# Reading mutations in a minibinder interface

The target is a peptide ABC transporter substrate-binding protein from Zarconia navalis, possibly one domain of it: MLKNPMFQSNSNEPNPATPAQMRSNGDREAVKIMVVGSPTAVTKIIHTLYRLGFAEVTAWSPPIPTAIPGEVMRVFVRRVSVDGNSQ

The starting binder has 91 residues: DLSEKYYKIAEELVKNPEGLRERVKELAKKLSEKEAAALMKALMGYLILESGEPSKKEIKIFEELFKIFEEKFPGSPEIKRIYKFFKKIVN

Computed backbone of the complex, before any changes:
Amino acid sequence: MLKNPMFQSNSNEPNPATPAQMRSNGDREAVKIMVVGSPTAVTKIIHTLYRLGFAEVTAWSPPIPTAIPGEVMRVFVRRVSVDGNSQ
Amino acid sequence: DLSEKYYKIAEELVKNPEGLRERVKELAKKLSEKEAAALMKALMGYLILESGEPSKKEIKIFEELFKIFEEKFPGSPEIKRIYKFFKKIVN
């Protein structure tokens, strides 16, 4: 477990904040979260994640095809602060 | 099916970028707005799944596709939405 109280505090909620884009370029990394499967199954997972408070349903990409017929992917991008010693 | 067709076209655009603008313009003459959106989504899927982190050249391929389709289908909410999401993914 990373020691991330600064992550969650600084980025997520408490501060209306100084311009977010400066912070998003500093210590933050983009994490792509992909849900892959049939369209129905992907929708079900996204709605479950919404009910758990993880992300709004509208935050996900439109359904994106994969190389496999009948399979789609929906992507959600979250920027997270990692141990910022490297940058 | 049609998703597979557009995924193959997307792969071809990335692997053979020569004359990209002209090839995309010719393709665009034959596509409806929904088909153009489908190709844009297929290209986004290819770039995410095959490249992971798209290179500047690969991003430029997507940018050219968007420019041509926005010109042909000005103000399309679907095309704009796809592009905005692509920008979120690569930024």

The site spans target residues T58 to A67, mostly a proline-rich loop, plus P69, E71 and the strand residues K32, M34, M73, V75, V77 and R79. The binder approaches with helices 1, 3 and 5. All structures and binding effects here are computed, not measured. The baseline is the best design so far, and mutations are always in the binder.

## 1. Position 85

Problem: Does F to W at position 85 damage the interface?

Solution: No, predicted binding improves, and W85 joins the baseline. This helix 5 residue keeps target W60 and S61 and trades V75 for P62. The larger ring plausibly suits the proline-rich surface. Binder K41 also gains target P65, and binder I89 gains V75.

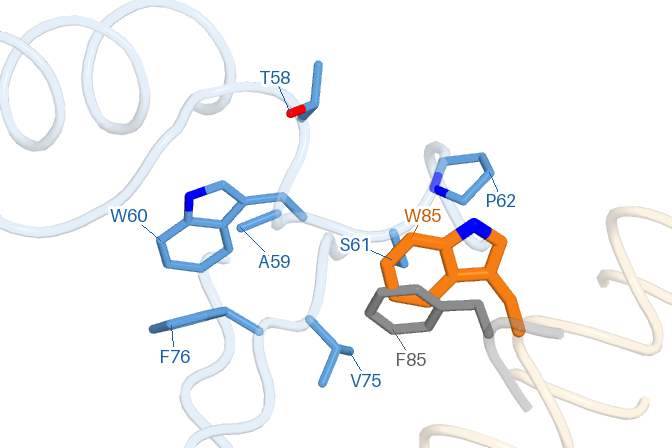
F to W at position 85 near target W60, S61 and P62, with the old side chain gray, the new orange and the target blue. Each close-up shows one of several predicted models, with close polar atoms joined by dashes; some don't hold up in repeat predictions, and the text doesn't count them.

## 2. Positions 53 and 85

Problem: Is a design with E to D at position 53 and W to M at position 85 preferred over the baseline?

Solution: No, the baseline is predicted to bind far better. The variant finds no reliable pose. Loop residue E53 has no stable contact, whereas W85 covers target W60, S61 and P62. Losing that ring is a plausible cause, though neither mutation is isolated.

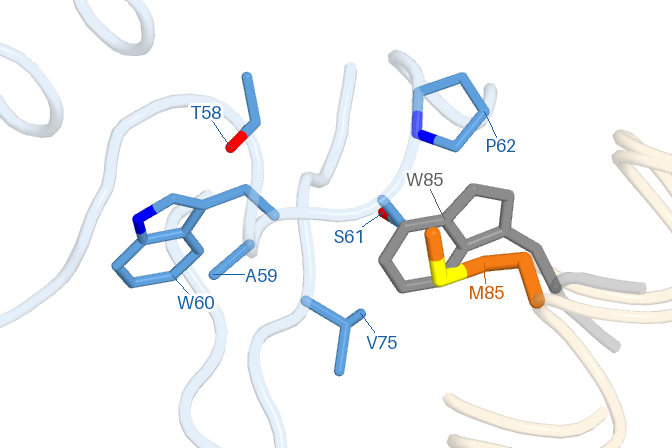
W to M at position 85 near target W60, S61 and P62.

## 3. Positions 4 and 41

Problem: Is E to F at position 4, with K to V at position 41, an upgrade?

Solution: No, it is a large predicted downgrade. In helix 1, F4 adds target A67 to the existing P69 contact. In helix 3, V41 meets I64 instead of P65. These contacts do not explain the drop.

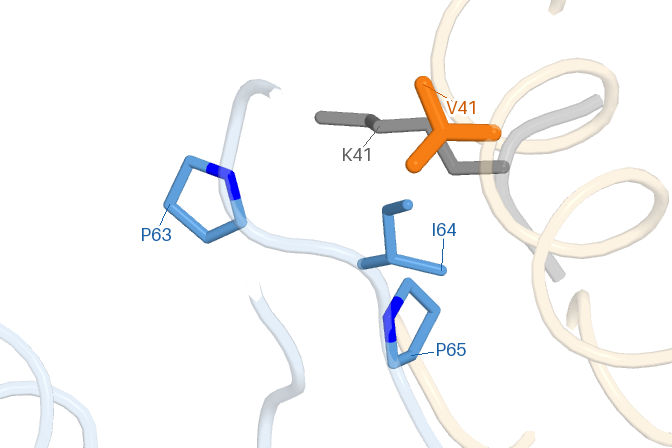
K to V at position 41 near target P63, I64 and P65.

## 4. Positions 3 and 89

Problem: What is the verdict on S to W at position 3 with I to L at position 89?

Solution: Unfavourable, with far weaker predicted binding and no dependable pose. In the baseline, S3 grazes target P65, while I89 rests on V75 and hydrogen-bonds to K32 through the backbone. Added bulk at 3 or altered branching at 89 could spoil the fit.

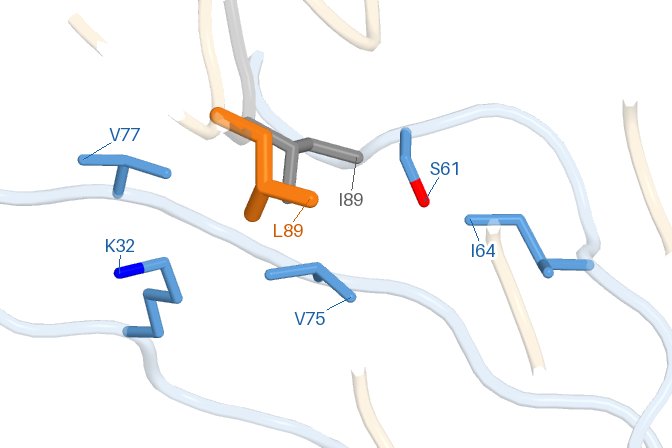
I to L at position 89 near target K32, V75 and V77.

## 5. Positions 4 and 45

Problem: Do E to W at position 4 and G to W at position 45 harm the interface?

Solution: Yes, predicted binding suffers greatly, and the pose becomes uncertain. Baseline E4 touches target P69, and G45 in helix 3 skims I64, P65 and M73. Tryptophan probably lacks room at 45, though W4 may contribute.

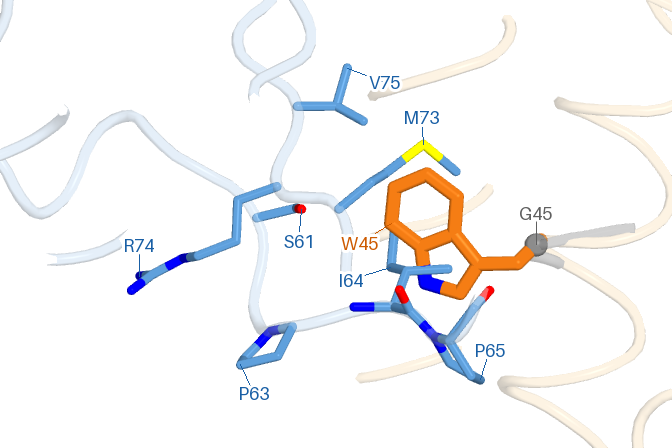
G to W at position 45, laid onto the earlier pose, near target I64, P65 and M73.

## 6. Positions 1 and 89

Problem: Would D to E at position 1, with I to Q at position 89, be preferred for engaging the target?

Solution: No, the baseline wins by far in the prediction, and the variant cannot be placed reliably. D1 has no lasting contact, which casts suspicion on losing I89 against target V75. Both designs replacing it fare badly, but each carries a second mutation.

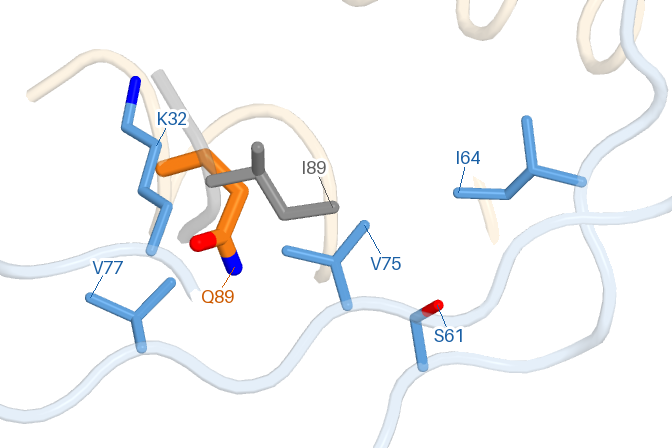
I to Q at position 89, laid onto the earlier pose, near target K32 and V75.

## 7. Positions 49 and 50

Problem: Are L to K at position 49 and E to D at position 50 an upgrade?

Solution: Yes, they are a predicted upgrade, and both enter the baseline. L49 in helix 3 lies against target T66 and M73, yet neither K49 nor position 50 holds a stable contact here. The contacts leave the gain unexplained.

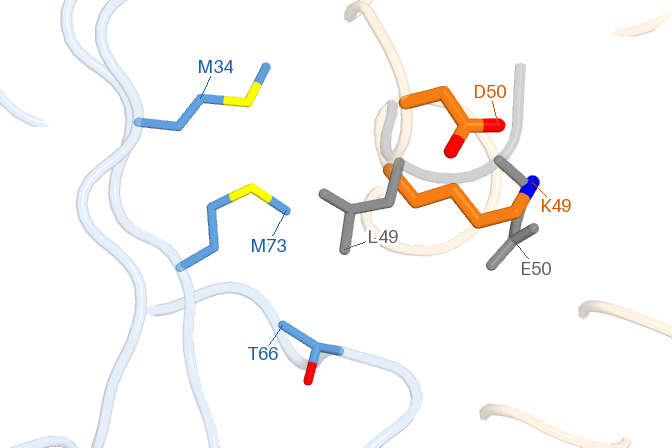
L to K at position 49 and E to D at position 50 near target M34, T66 and M73.

## 8. Positions 52 and 81

Problem: How do G to P at position 52 and R to K at position 81 fare?

Solution: Poorly, with much weaker predicted binding. Loop position 52 keeps its backbone hydrogen bond to target K32, and K81 in helix 5 brushes P62, where R81 has no stable contact. The pose shifts, perhaps because proline restricts the loop.

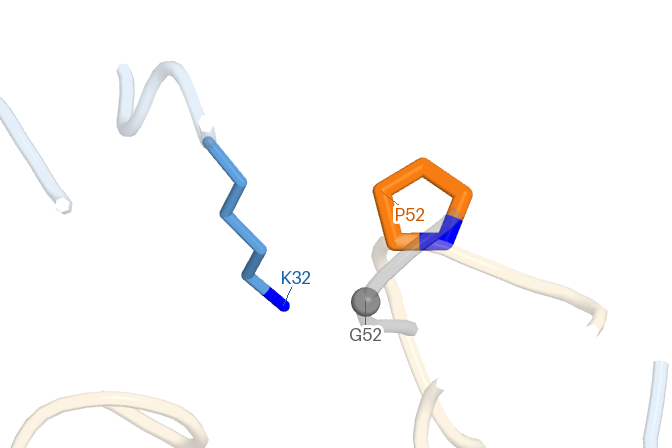
G to P at position 52 near target K32, with the old binder laid onto the new pose.

## 9. Position 4

Problem: Does E to M at position 4 damage the interface?

Solution: No, binding likely holds in the model, and the baseline stays. M4 retains target P69 and adds A67, but this extra nonpolar contact brings no clear benefit.

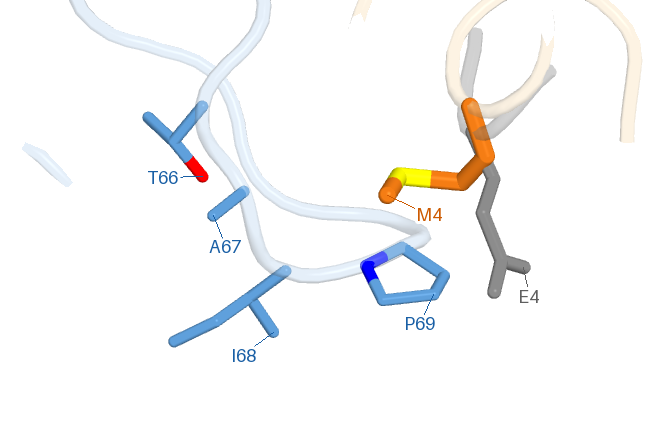
E to M at position 4 near target A67 and P69.

## 10. Positions 41 and 42

Problem: Is a design with K to Y at position 41 and A to G at position 42 preferred?

Solution: Yes, it is predicted to bind better and becomes the baseline. Y41 reaches target P62 as well as P65, while position 42 still just grazes P65. Aromatic rings often stack well on prolines, but the two mutations share the credit.

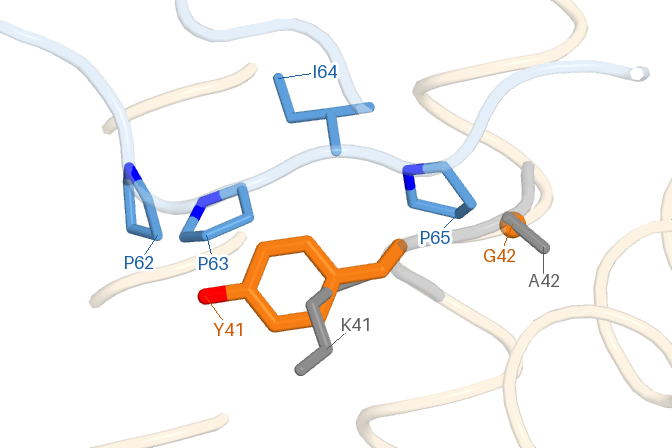
K to Y at position 41 and A to G at position 42 near target P62 and P65.

## 11. Position 19

Problem: Is G to N at position 19 an upgrade?

Solution: No, it is a predicted sideways move. This loop position lies away from the target with either residue, and G19 stays.

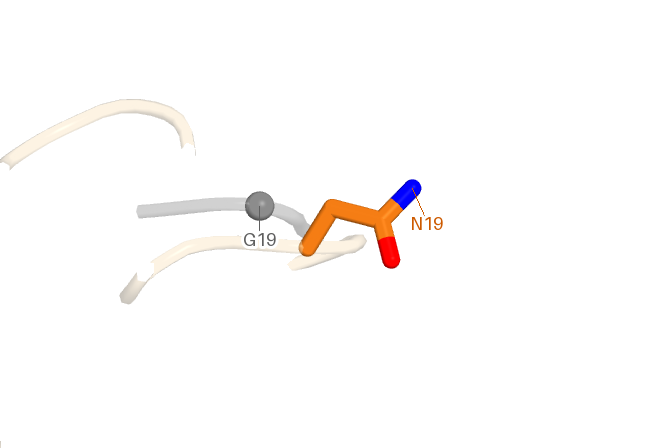
G to N at position 19, with no target residue near enough to draw.

## 12. Positions 19 and 51

Problem: What is the verdict on G to N at position 19 with S to K at position 51?

Solution: Neutral, with predicted binding about unchanged, so the baseline stays. Neither position holds a target contact. Binder K49 gains target V36 and binder D50 hydrogen-bonds to the A67 backbone, while binder Y7 loses P65. These changes may offset one another.

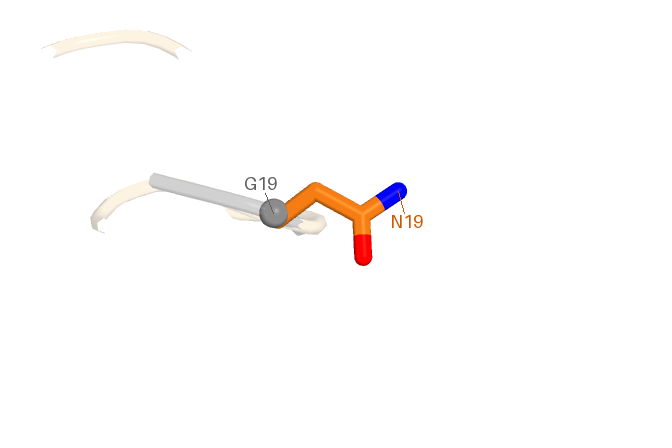
G to N at position 19, with no target residue in range.

## 13. Positions 41 and 81

Problem: Do Y to L at position 41 and R to N at position 81 hurt the interface?

Solution: No, predicted binding holds, and the baseline stands. L41 only skims target P63, I64 and P65, N81 grazes P62, and binder S3 gains P65. The ring at 41 thus seems dispensable in this combination.

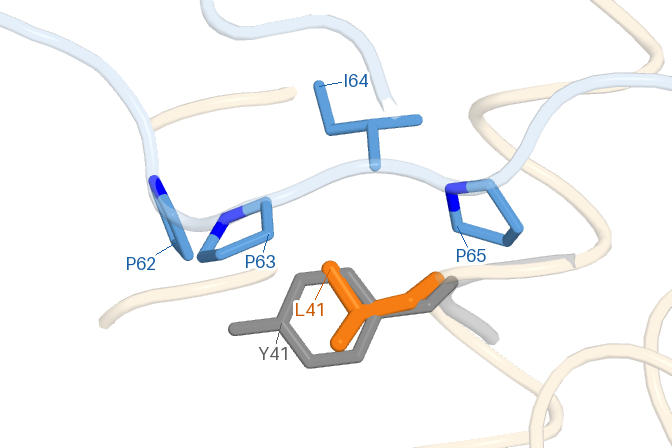
Y to L at position 41 near target P62, P63, I64 and P65.

## 14. Positions 55 and 77

Problem: Would S to T at position 55, with P to K at position 77, be preferred?

Solution: No, neither design is predicted to bind better, so the baseline remains. Loop position 55 and helix 5 position 77 lack stable target contacts before and after.

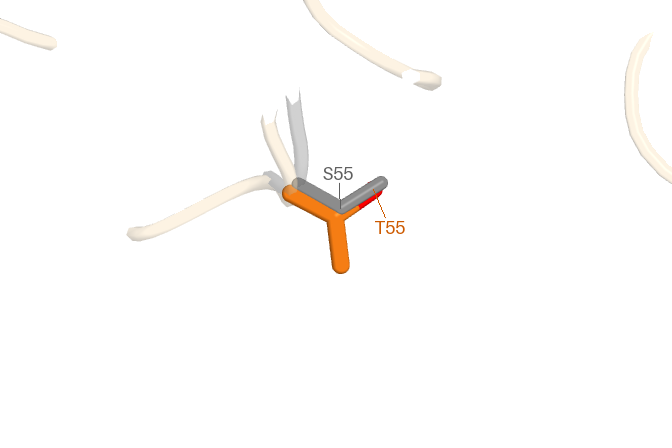
S to T at position 55, with no target residue close by.

## 15. Position 30

Problem: Is K to T at position 30 an upgrade?

Solution: No, the prediction is about level, and K30 stays. This helix 2 position does not engage the target with either side chain.

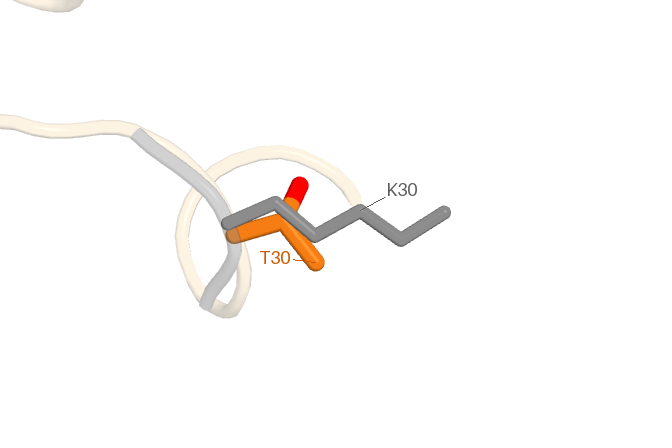
K to T at position 30, too far from the target for any of its residues to appear.

## 16. Positions 4 and 44

Problem: How do E to A at position 4 and M to P at position 44 fare?

Solution: Badly, with far weaker predicted binding and no trustworthy pose. Baseline E4 meets target P69, and M44 meets I64. Proline probably distorts helix 3, although A4 is not tested alone.

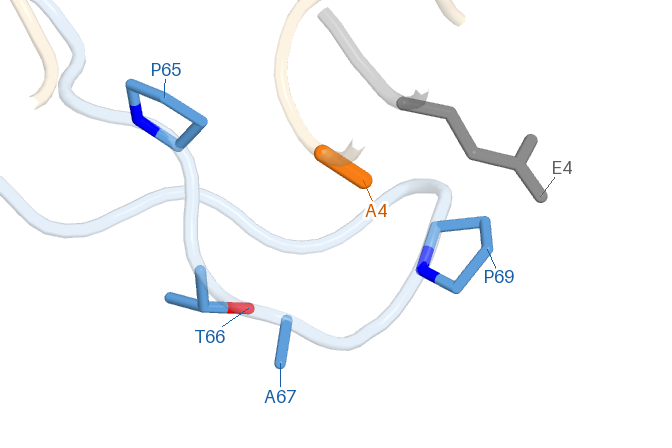
E to A at position 4 near target A67 and P69.

## What this target wants

The best design combines the mutations of designs 1, 7 and 10 and is predicted to bind far better than the start: DLSEKYYKIAEELVKNPEGLRERVKELAKKLSEKEAAALMYGLMGYLIKDSGEPSKKEIKIFEELFKIFEEKFPGSPEIKRIYKWFKKIVN

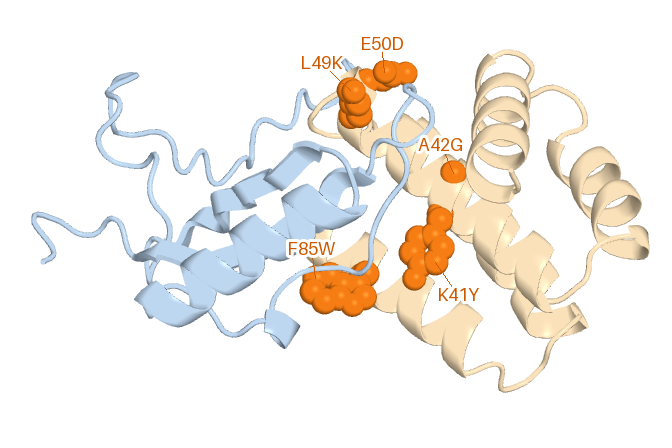
The final complex, with the target pale blue, the binder pale orange and changed side chains as orange spheres.

The predictions favor broad, largely nonpolar coverage of the target's proline-rich loop. Binder W85 covers W60, S61 and P62, Y41 spans P62 and P65, M44 meets I64, and Y7 lies along P65 to A67. Tryptophan at 85 is the only gain traced to a single mutation. Position 41 also accepts leucine alongside N81, and position 4, against P69, accepts glutamate or methionine.

On the target's strands, binder I48 meets M73, K88 meets V77, and I89 meets V75 while keeping its backbone hydrogen bond to K32. The confidently modelled final interface also pairs complementary charges: binder K49 with target E71, and binder E53 with target K32.

The predictions favor keeping W85 and I89 and avoiding bulk at 3 or 45, valine at 41 and proline at 44 or 52, though each warning comes from paired mutations. The changes tried away from the interface offer no predicted gain.